# Substitutions in a minibinder against the protease Prp

The binder covered a mostly helical surface of Prp, the ribosomal processing cysteine protease of Bacillota. Aliphatic side chains and threonines lined much of this surface, with polar groups among them and charged residues toward the edges. The binder had 81 residues in four helices. All structures and effects on binding were computed, and none was measured.

Target sequence: MTKVEFFQDKKSNILGYIIDGHTGYDEYGKDIVCAAVSVLAQTGVISLQRNLKLENLTCVIKDGYIQVELPKKINDDDFKNAQIVLKTVLVGIESIMESYSGYITLKYREV

Starting binder sequence: SSDAVDVAIDVLDRAAEYVEENAKDNEDFAEDVVEVFDDAIDLIRELADELDDDDDEEAFAEAINQPVFAERLERILRRRG

A model of the two together, with the target as the first chain:
């Protein structure tokens, strides 16, 4: 079971995400979903770093775990563009769930 | 190619399409993001070619795990400048 959590503000802007997909010896099928989520989420982090130059981005990427959070001080243009990238990741997660709904837990947390 | 490869490519391709459709008022940004997603797709294809003869989905999942995929993608993008 891959656990996906998006952080939102009160206006439903996306402030970041956590992907937690490893619990040891997962079955095949779960590996298909975990792989797709993994490349999508890692690509999202790289895009935030490279395309928005957010080098002060909070980022943890390790085996079975990804966490990314926007900096608290971010200009309006960068915040708007970050929403595109972060929403792209969310849309990608939802796309995987269309065929593999029992393999992903998607949750939102207001911060 | 295997189901894992196909799903991974499909989700990234759909993500690139989303960016193109939803960043129309900033086409330069959209192009830059799409390039990152396209490079990620190319990397997946390279990894799949290394495993294609074996059709080993478990080995593919290990090859694209965190942080290995991100580190390889960063290396590719760094060369572009």
């Amino acid at each position: 079971m891959t656990k996906v959590e998006f952080f939102q503000d009160k206006k439903s802007n996306i402030l970041g995400y956590i992907i937690d997909g490893h619990t040891g010896y997962d079955e095949y099928g779960k590996d298909i979903v975990c792989a797709a989520v993994s490349v999508l989420a890692q690509t999202g982090v790289i895009s935030l770093q490279r395309n928005l130059k957010l080098e002060n981005l909070t980022c943890v990427i390790k085996d079975g775990y990804i966490q990314v959070e926007l900096p608290k001080k971010i200009n309006d243009d960068d915040f708007k563009n970050a929403q595109i990238v972060l929403k792209t990741v969310l849309v990608g997660i939802e796309s995987i769930m269309e065929s593999y709904s029992g393999y992903i837990t998607l949750k939102y947390r207001e911060v | 190619s295997s189901d894992a490869v196909d799903v991974a490519i499909d989700v990234l391709d759909r993500a690139a399409e989303y960016v193109e459709e939803n960043a129309k008022d900033n086409e330069d940004f959209a192009e830059d993001v799409v390039e990152v997603f396209d490079d990620a797709i190319d990397l997946i294809r390279e990894l799949a070619d290394e495993l294609d003869d074996d059709d080993d989905e478990e080995a593919f999942a290990e090859a694209i795990n965190q942080p290995v995929f991100a580190e390889r993608l960063e290396r590719i993008l760094r060369r572009r400048g």

Each variant was made from the best design so far, and every substitution was in the binder.

1. Here glutamine in place of Asn26 and asparagine in place of Phe29 sharply lowered predicted binding. Phe29, on helix 2, had nestled among target Asn51, Leu52, Asn81, Ile84 and Val85, whereas asparagine reached only Asn81. Loop residue Gln26 gained contact with target Lys80 and Ile84, apparently too little to make up for a vacated, partly hydrophobic pocket.

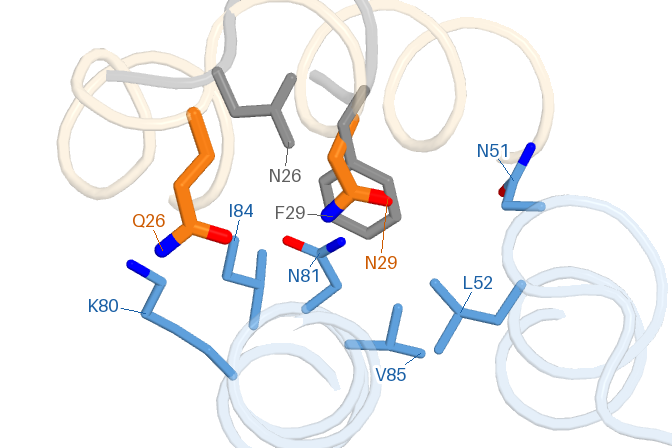
Asparagine in place of Phe29 and glutamine in place of Asn26, with old side chains gray, new ones orange, and target residues including Leu52, Asn81 and Ile84 blue. The close-ups each come from a single predicted structure, whose polar contacts are dashed; the description keeps to bonds found in a majority of the models.

2. With asparagine in place of Arg14 and arginine in place of Glu57, the modelled complex was about equally stable. Helix 1 lost Arg14's hydrogen bond to target Ser95 and salt bridge to Glu98, while Arg57 on helix 3 met target Tyr28 and paired with Asp31. These changes may have cancelled, or each mattered little. Neither was kept.

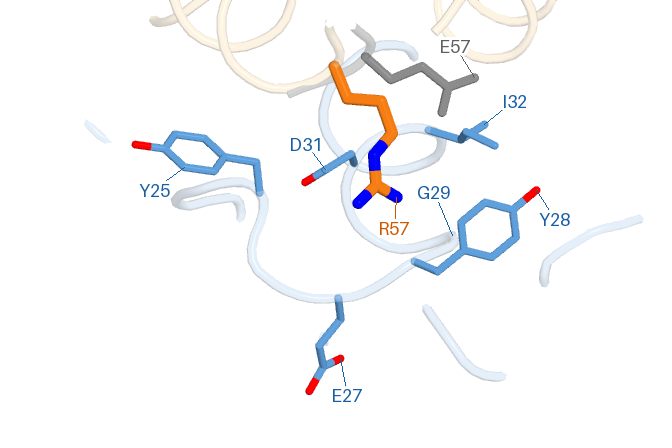
Arginine in place of Glu57, near target Tyr28, Asp31 and Ile32.

3. Histidine in place of Arg14 and phenylalanine in place of Glu58 left predicted affinity about unchanged. His14 only grazed target Ser95, and Phe58 on helix 3 found no lasting partner. Arg14's polar links had gone again, now without an obvious replacement, suggesting that they contributed little. The starting design stayed.

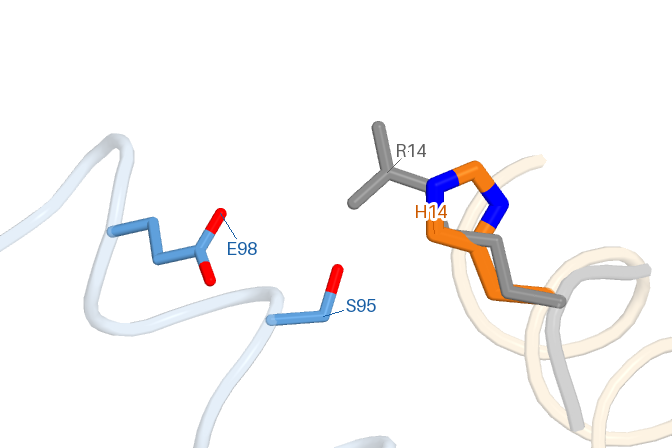
Histidine in place of Arg14, beside target Ser95 and Glu98.

4. Against the best design so far, tyrosine in place of Leu12 and leucine in place of Pro67 were predicted to lose heavily on binding. Tyr12 on helix 1 kept leucine's contacts with target Val39, Leu40 and Thr43 and added hydrogen bonds. Leu67 on helix 4 reached target Lys62 as well as Ile61. However, binder Ile64 lost its backbone hydrogen bond to target Ser38, so either substitution may have disturbed the fit.

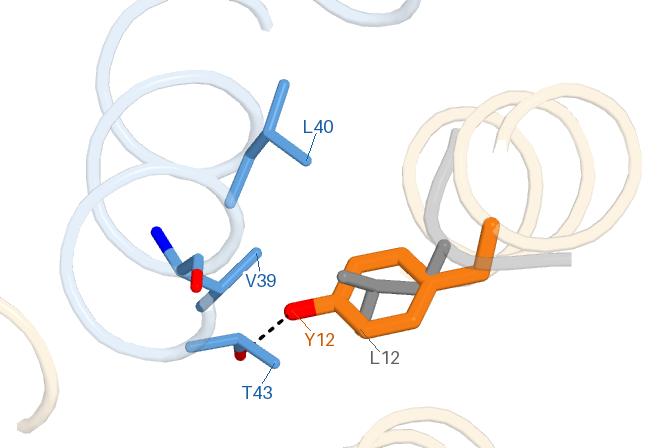
Tyrosine in place of Leu12, with target Val39, Leu40 and Thr43.

5. Here leucine in place of Tyr18 and tyrosine in place of Glu58 kept computed binding roughly steady. Tyr18 on helix 1 had lain across target Lys87, Thr88 and Val91. Leucine retained only Val91, and Tyr58 made no consistent contact. The ring at position 18 thus seemed dispensable, though the variant was not adopted.

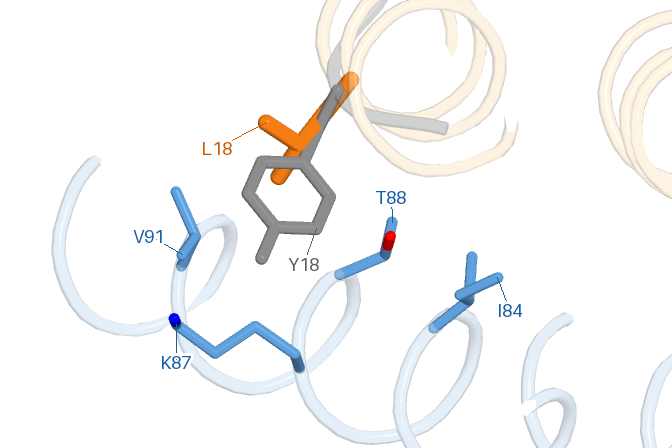
Leucine in place of Tyr18, near target Lys87, Thr88 and Val91.

6. With tryptophan in place of Asn22 and isoleucine in place of Leu73, the complex was predicted to be far less stable. Leu73 on helix 4 had spanned target Thr43 and Ile46, but isoleucine, which branches nearer the backbone, met only Ile46. On helix 1, Trp22 gained target Lys87 while binder Tyr18 and Val19 lost contacts. Either site could have been responsible.

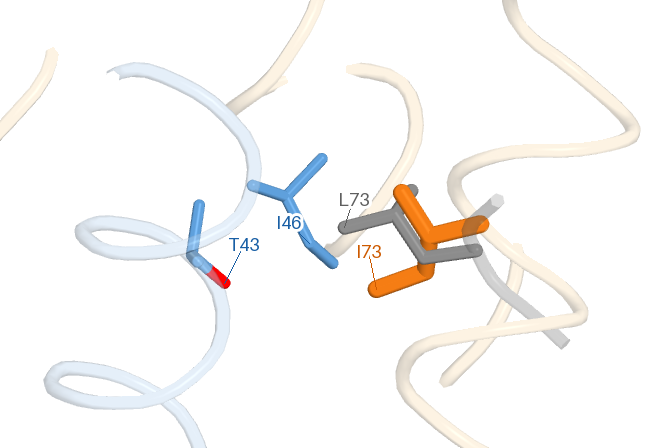
Isoleucine in place of Leu73, beside target Thr43 and Ile46.

7. Tryptophan in place of Phe37 and aspartate in place of Asn65 spared modelled affinity. The larger ring on helix 2 kept target Thr43 and Thr88 and added Leu40 and Gly44. On helix 3, a hydrogen bond to target Asp63 gave way to two neighbouring negative charges. Extra packing may have offset repulsion, but neither substitution was tested alone or carried forward.

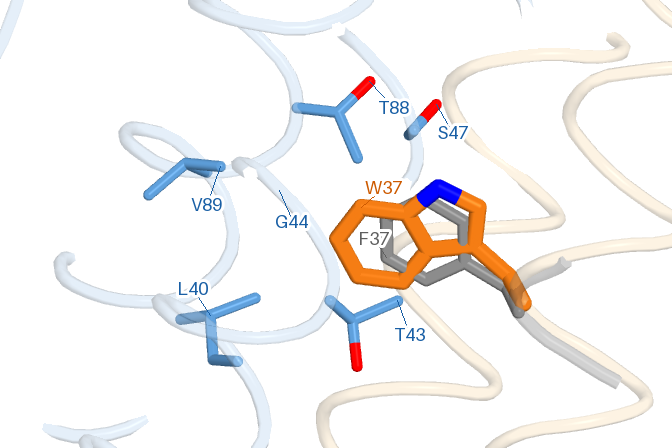
Tryptophan in place of Phe37, among target Leu40, Thr43, Gly44 and Thr88.

8. Valine in place of Ala61 and serine in place of Gln66 beat the best design so far on predicted binding. Val61 on helix 3 rested against target Asp31, which alanine had scarcely reached. The small loop serine gave up glutamine's extensive contacts, including hydrogen bonds to target Ser38 and Gly64. Binder Asn65, however, gained a backbone-to-backbone hydrogen bond with target Gly64, perhaps because the loop could settle closer. Both substitutions were kept.

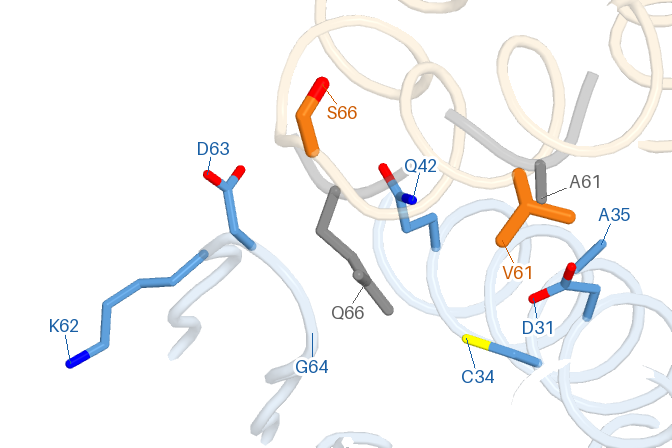
Serine in place of Gln66 and valine in place of Ala61, with target Asp31, Gln42, Asp63 and Gly64.

9. Here histidine in place of Ile64 and isoleucine in place of Ala70 greatly lowered expected binding. His64 on helix 3 preserved its backbone hydrogen bonds but lost contact with target Ala35. Ile70 on helix 4 reached target Ile61 but lacked alanine's backbone hydrogen bond to Gln42. Binder Leu73 also left target Thr43, suggesting that this closely fitted region had little room for new shapes.

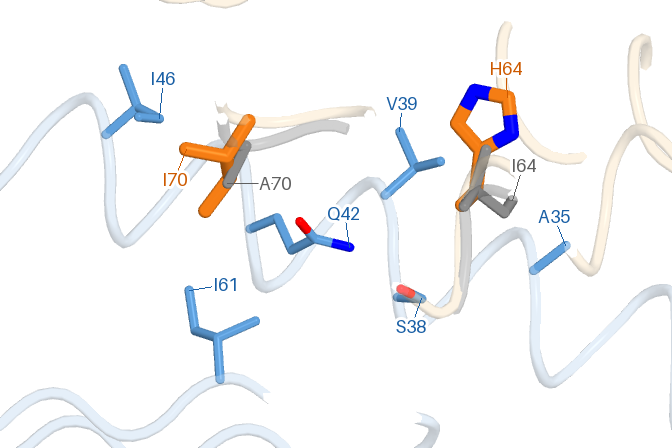
Histidine in place of Ile64 and isoleucine in place of Ala70, near target Ala35, Val39, Gln42 and Ile46.

10. With tyrosine in place of Phe29 and methionine in place of Phe60, the computed complex was much less stable. Tyr29 hydrogen-bonded to the backbone of target Asn81 but lost Val85, and Met60 on helix 3 gave up phenylalanine's contact with target Ala35. Binder Ile64 also lost its backbone bonds to target Ser38 and Gln42. The added hydroxyl, the missing ring or both may have unseated the binder.

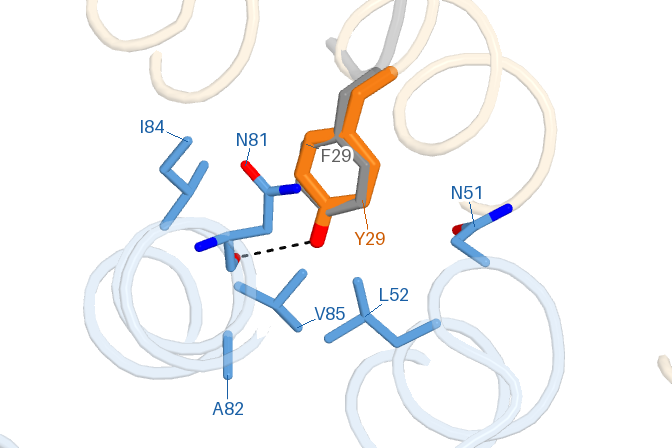
Tyrosine in place of Phe29, among target Leu52, Asn81, Ile84 and Val85.

11. Alanine in place of Val7 and arginine in place of Asp32 had little effect on predicted affinity. Shortening Val7 on helix 1 removed its packing against target Ile32 and Tyr100, while position 32 on helix 2 only brushed target Asn51 with either charge. Both sites appeared to be minor contributors, and neither substitution was retained.

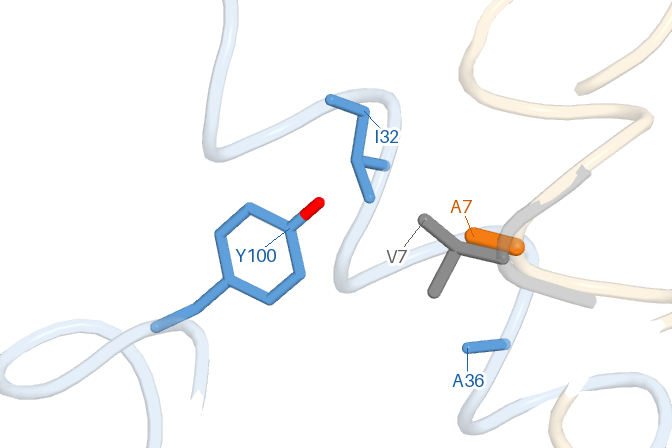
Alanine in place of Val7, near target Ile32, Ala36 and Tyr100.

12. Against the best design so far, tyrosine in place of Asn22 and lysine in place of Phe37 lost on modelled binding. Tyr22 gained packing against target Ile84 and Lys87, but Lys37 hardly reached target Thr43 and Thr88, where the ring had rested. A flexible, charged side chain probably suited this central patch less well than phenylalanine or tryptophan, although Tyr22 may have shared the blame.

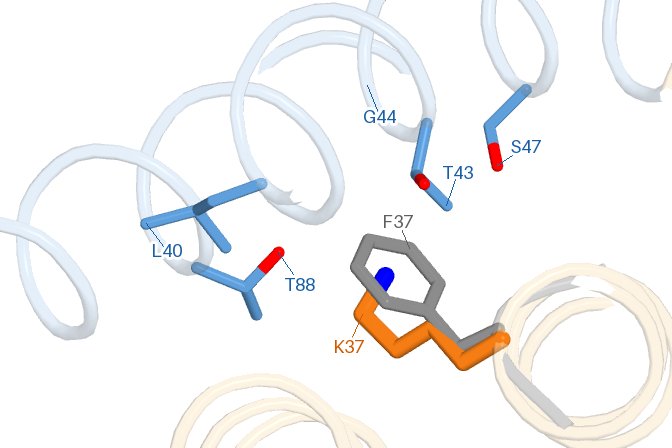
Lysine in place of Phe37, with target Leu40, Thr43 and Thr88.

13. Here leucine in place of Ala15 and glutamine in place of Leu73 lowered predicted binding steeply. Ala15 on helix 1 had made a backbone hydrogen bond to target Thr88. Leucine spread across target Leu40, Thr88, Val91 and Gly92, but binder Val11 and Leu12 lost their hold on Leu40, suggesting crowding. Polar Gln73, like isoleucine earlier, kept target Ile46 and lost Thr43.

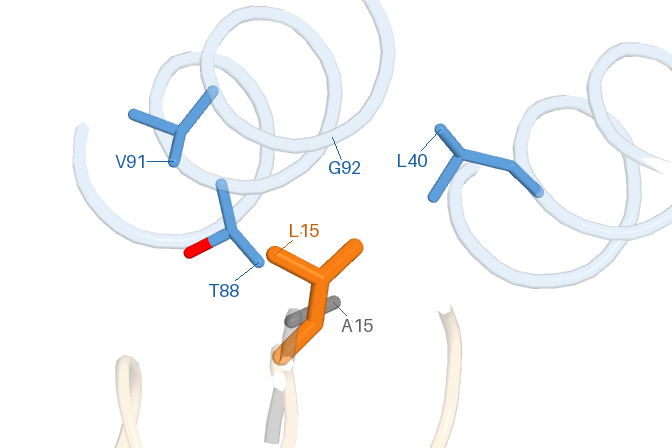
Leucine in place of Ala15, among target Leu40, Thr88, Val91 and Gly92.

14. With threonine in place of Asn65 and arginine in place of Glu74, the modelled complex was more stable. Thr65 kept the backbone bond to target Gly64 and added packing against Cys34 and Ser38, plausibly helped by its methyl group. On helix 4, Arg74 traded glutamate's salt bridge with target Arg50 for contact with Ile46 and a hydrogen bond to Gln49. Either or both could have helped, and both were carried forward.

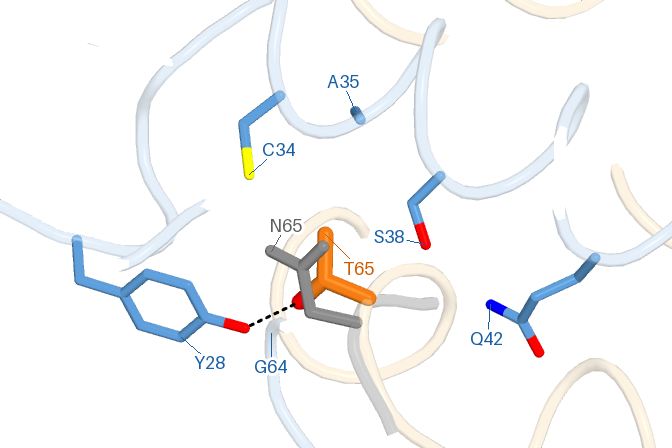
Threonine in place of Asn65, beside target Cys34, Ser38 and Gly64.

15. Glutamate in place of Phe29 and proline in place of Leu73 severely compromised predicted affinity. The variant could not be placed reliably on the target, so its contacts were unknown. A charge in the pocket by target Leu52 and Val85 and a helix-breaking proline within helix 4 were both plausible causes.

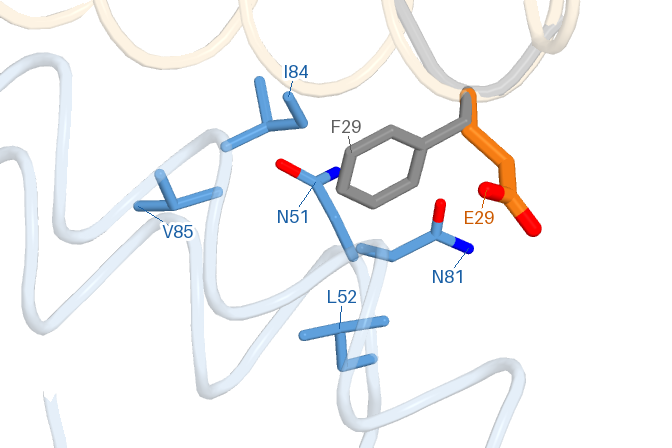
Glutamate in place of Phe29, overlaid on the earlier design's pose, with target Leu52, Asn81, Ile84 and Val85.

16. Phenylalanine in place of Tyr18 and valine in place of Pro67 roughly tied with the best design so far on computed binding. Phe18 retained target Lys87, Thr88 and Val91, so the hydroxyl seemed unnecessary. Val67 kept proline's packing against target Ile61 and Lys62 and made a backbone hydrogen bond to Asp63. Neither substitution was kept.

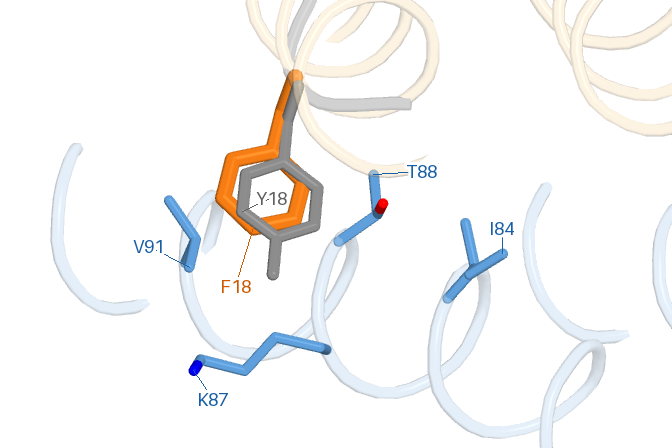
Phenylalanine in place of Tyr18, near target Lys87, Thr88 and Val91.

The best design overall was variant 14, carrying Val61, Thr65, Ser66 and Arg74. It was predicted to bind far better than the starting design, and its interface was modelled with confidence.

Final binder sequence: SSDAVDVAIDVLDRAAEYVEENAKDNEDFAEDVVEVFDDAIDLIRELADELDDDDDEEAFVEAITSPVFAERLRRILRRRG

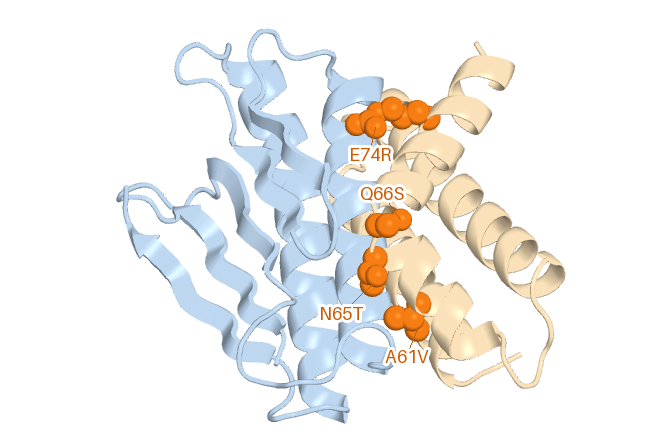
The whole final complex, with the target pale blue, the binder pale orange and side chains that differ from the start as orange spheres.

The predictions favored a binder with a closely fitted hydrophobic face. It placed Phe29 in the pocket by target Leu52 and Val85, an aromatic residue at position 37 over target Thr43 and Thr88, and Leu73 across target Thr43 and Ile46. Binder Leu12 and Ile64 covered target Val39, with small alanines at positions 15 and 70. The gains came from valine at 61 together with serine at 66, and threonine at 65 together with arginine at 74, in a design whose backbone hydrogen-bonded to target Ser38, Gln42 and Gly64. Binder positions 7, 14, 18, 32 and 58 appeared tolerant.

The predictions argued against polar or charged replacements at 29, 37, 64 and 73, isoleucine or proline at 73, and added bulk at 12, 15, 22 and 70, where new local contacts came with losses elsewhere. Because every variant carried two substitutions, these preferences for single positions remained inferences.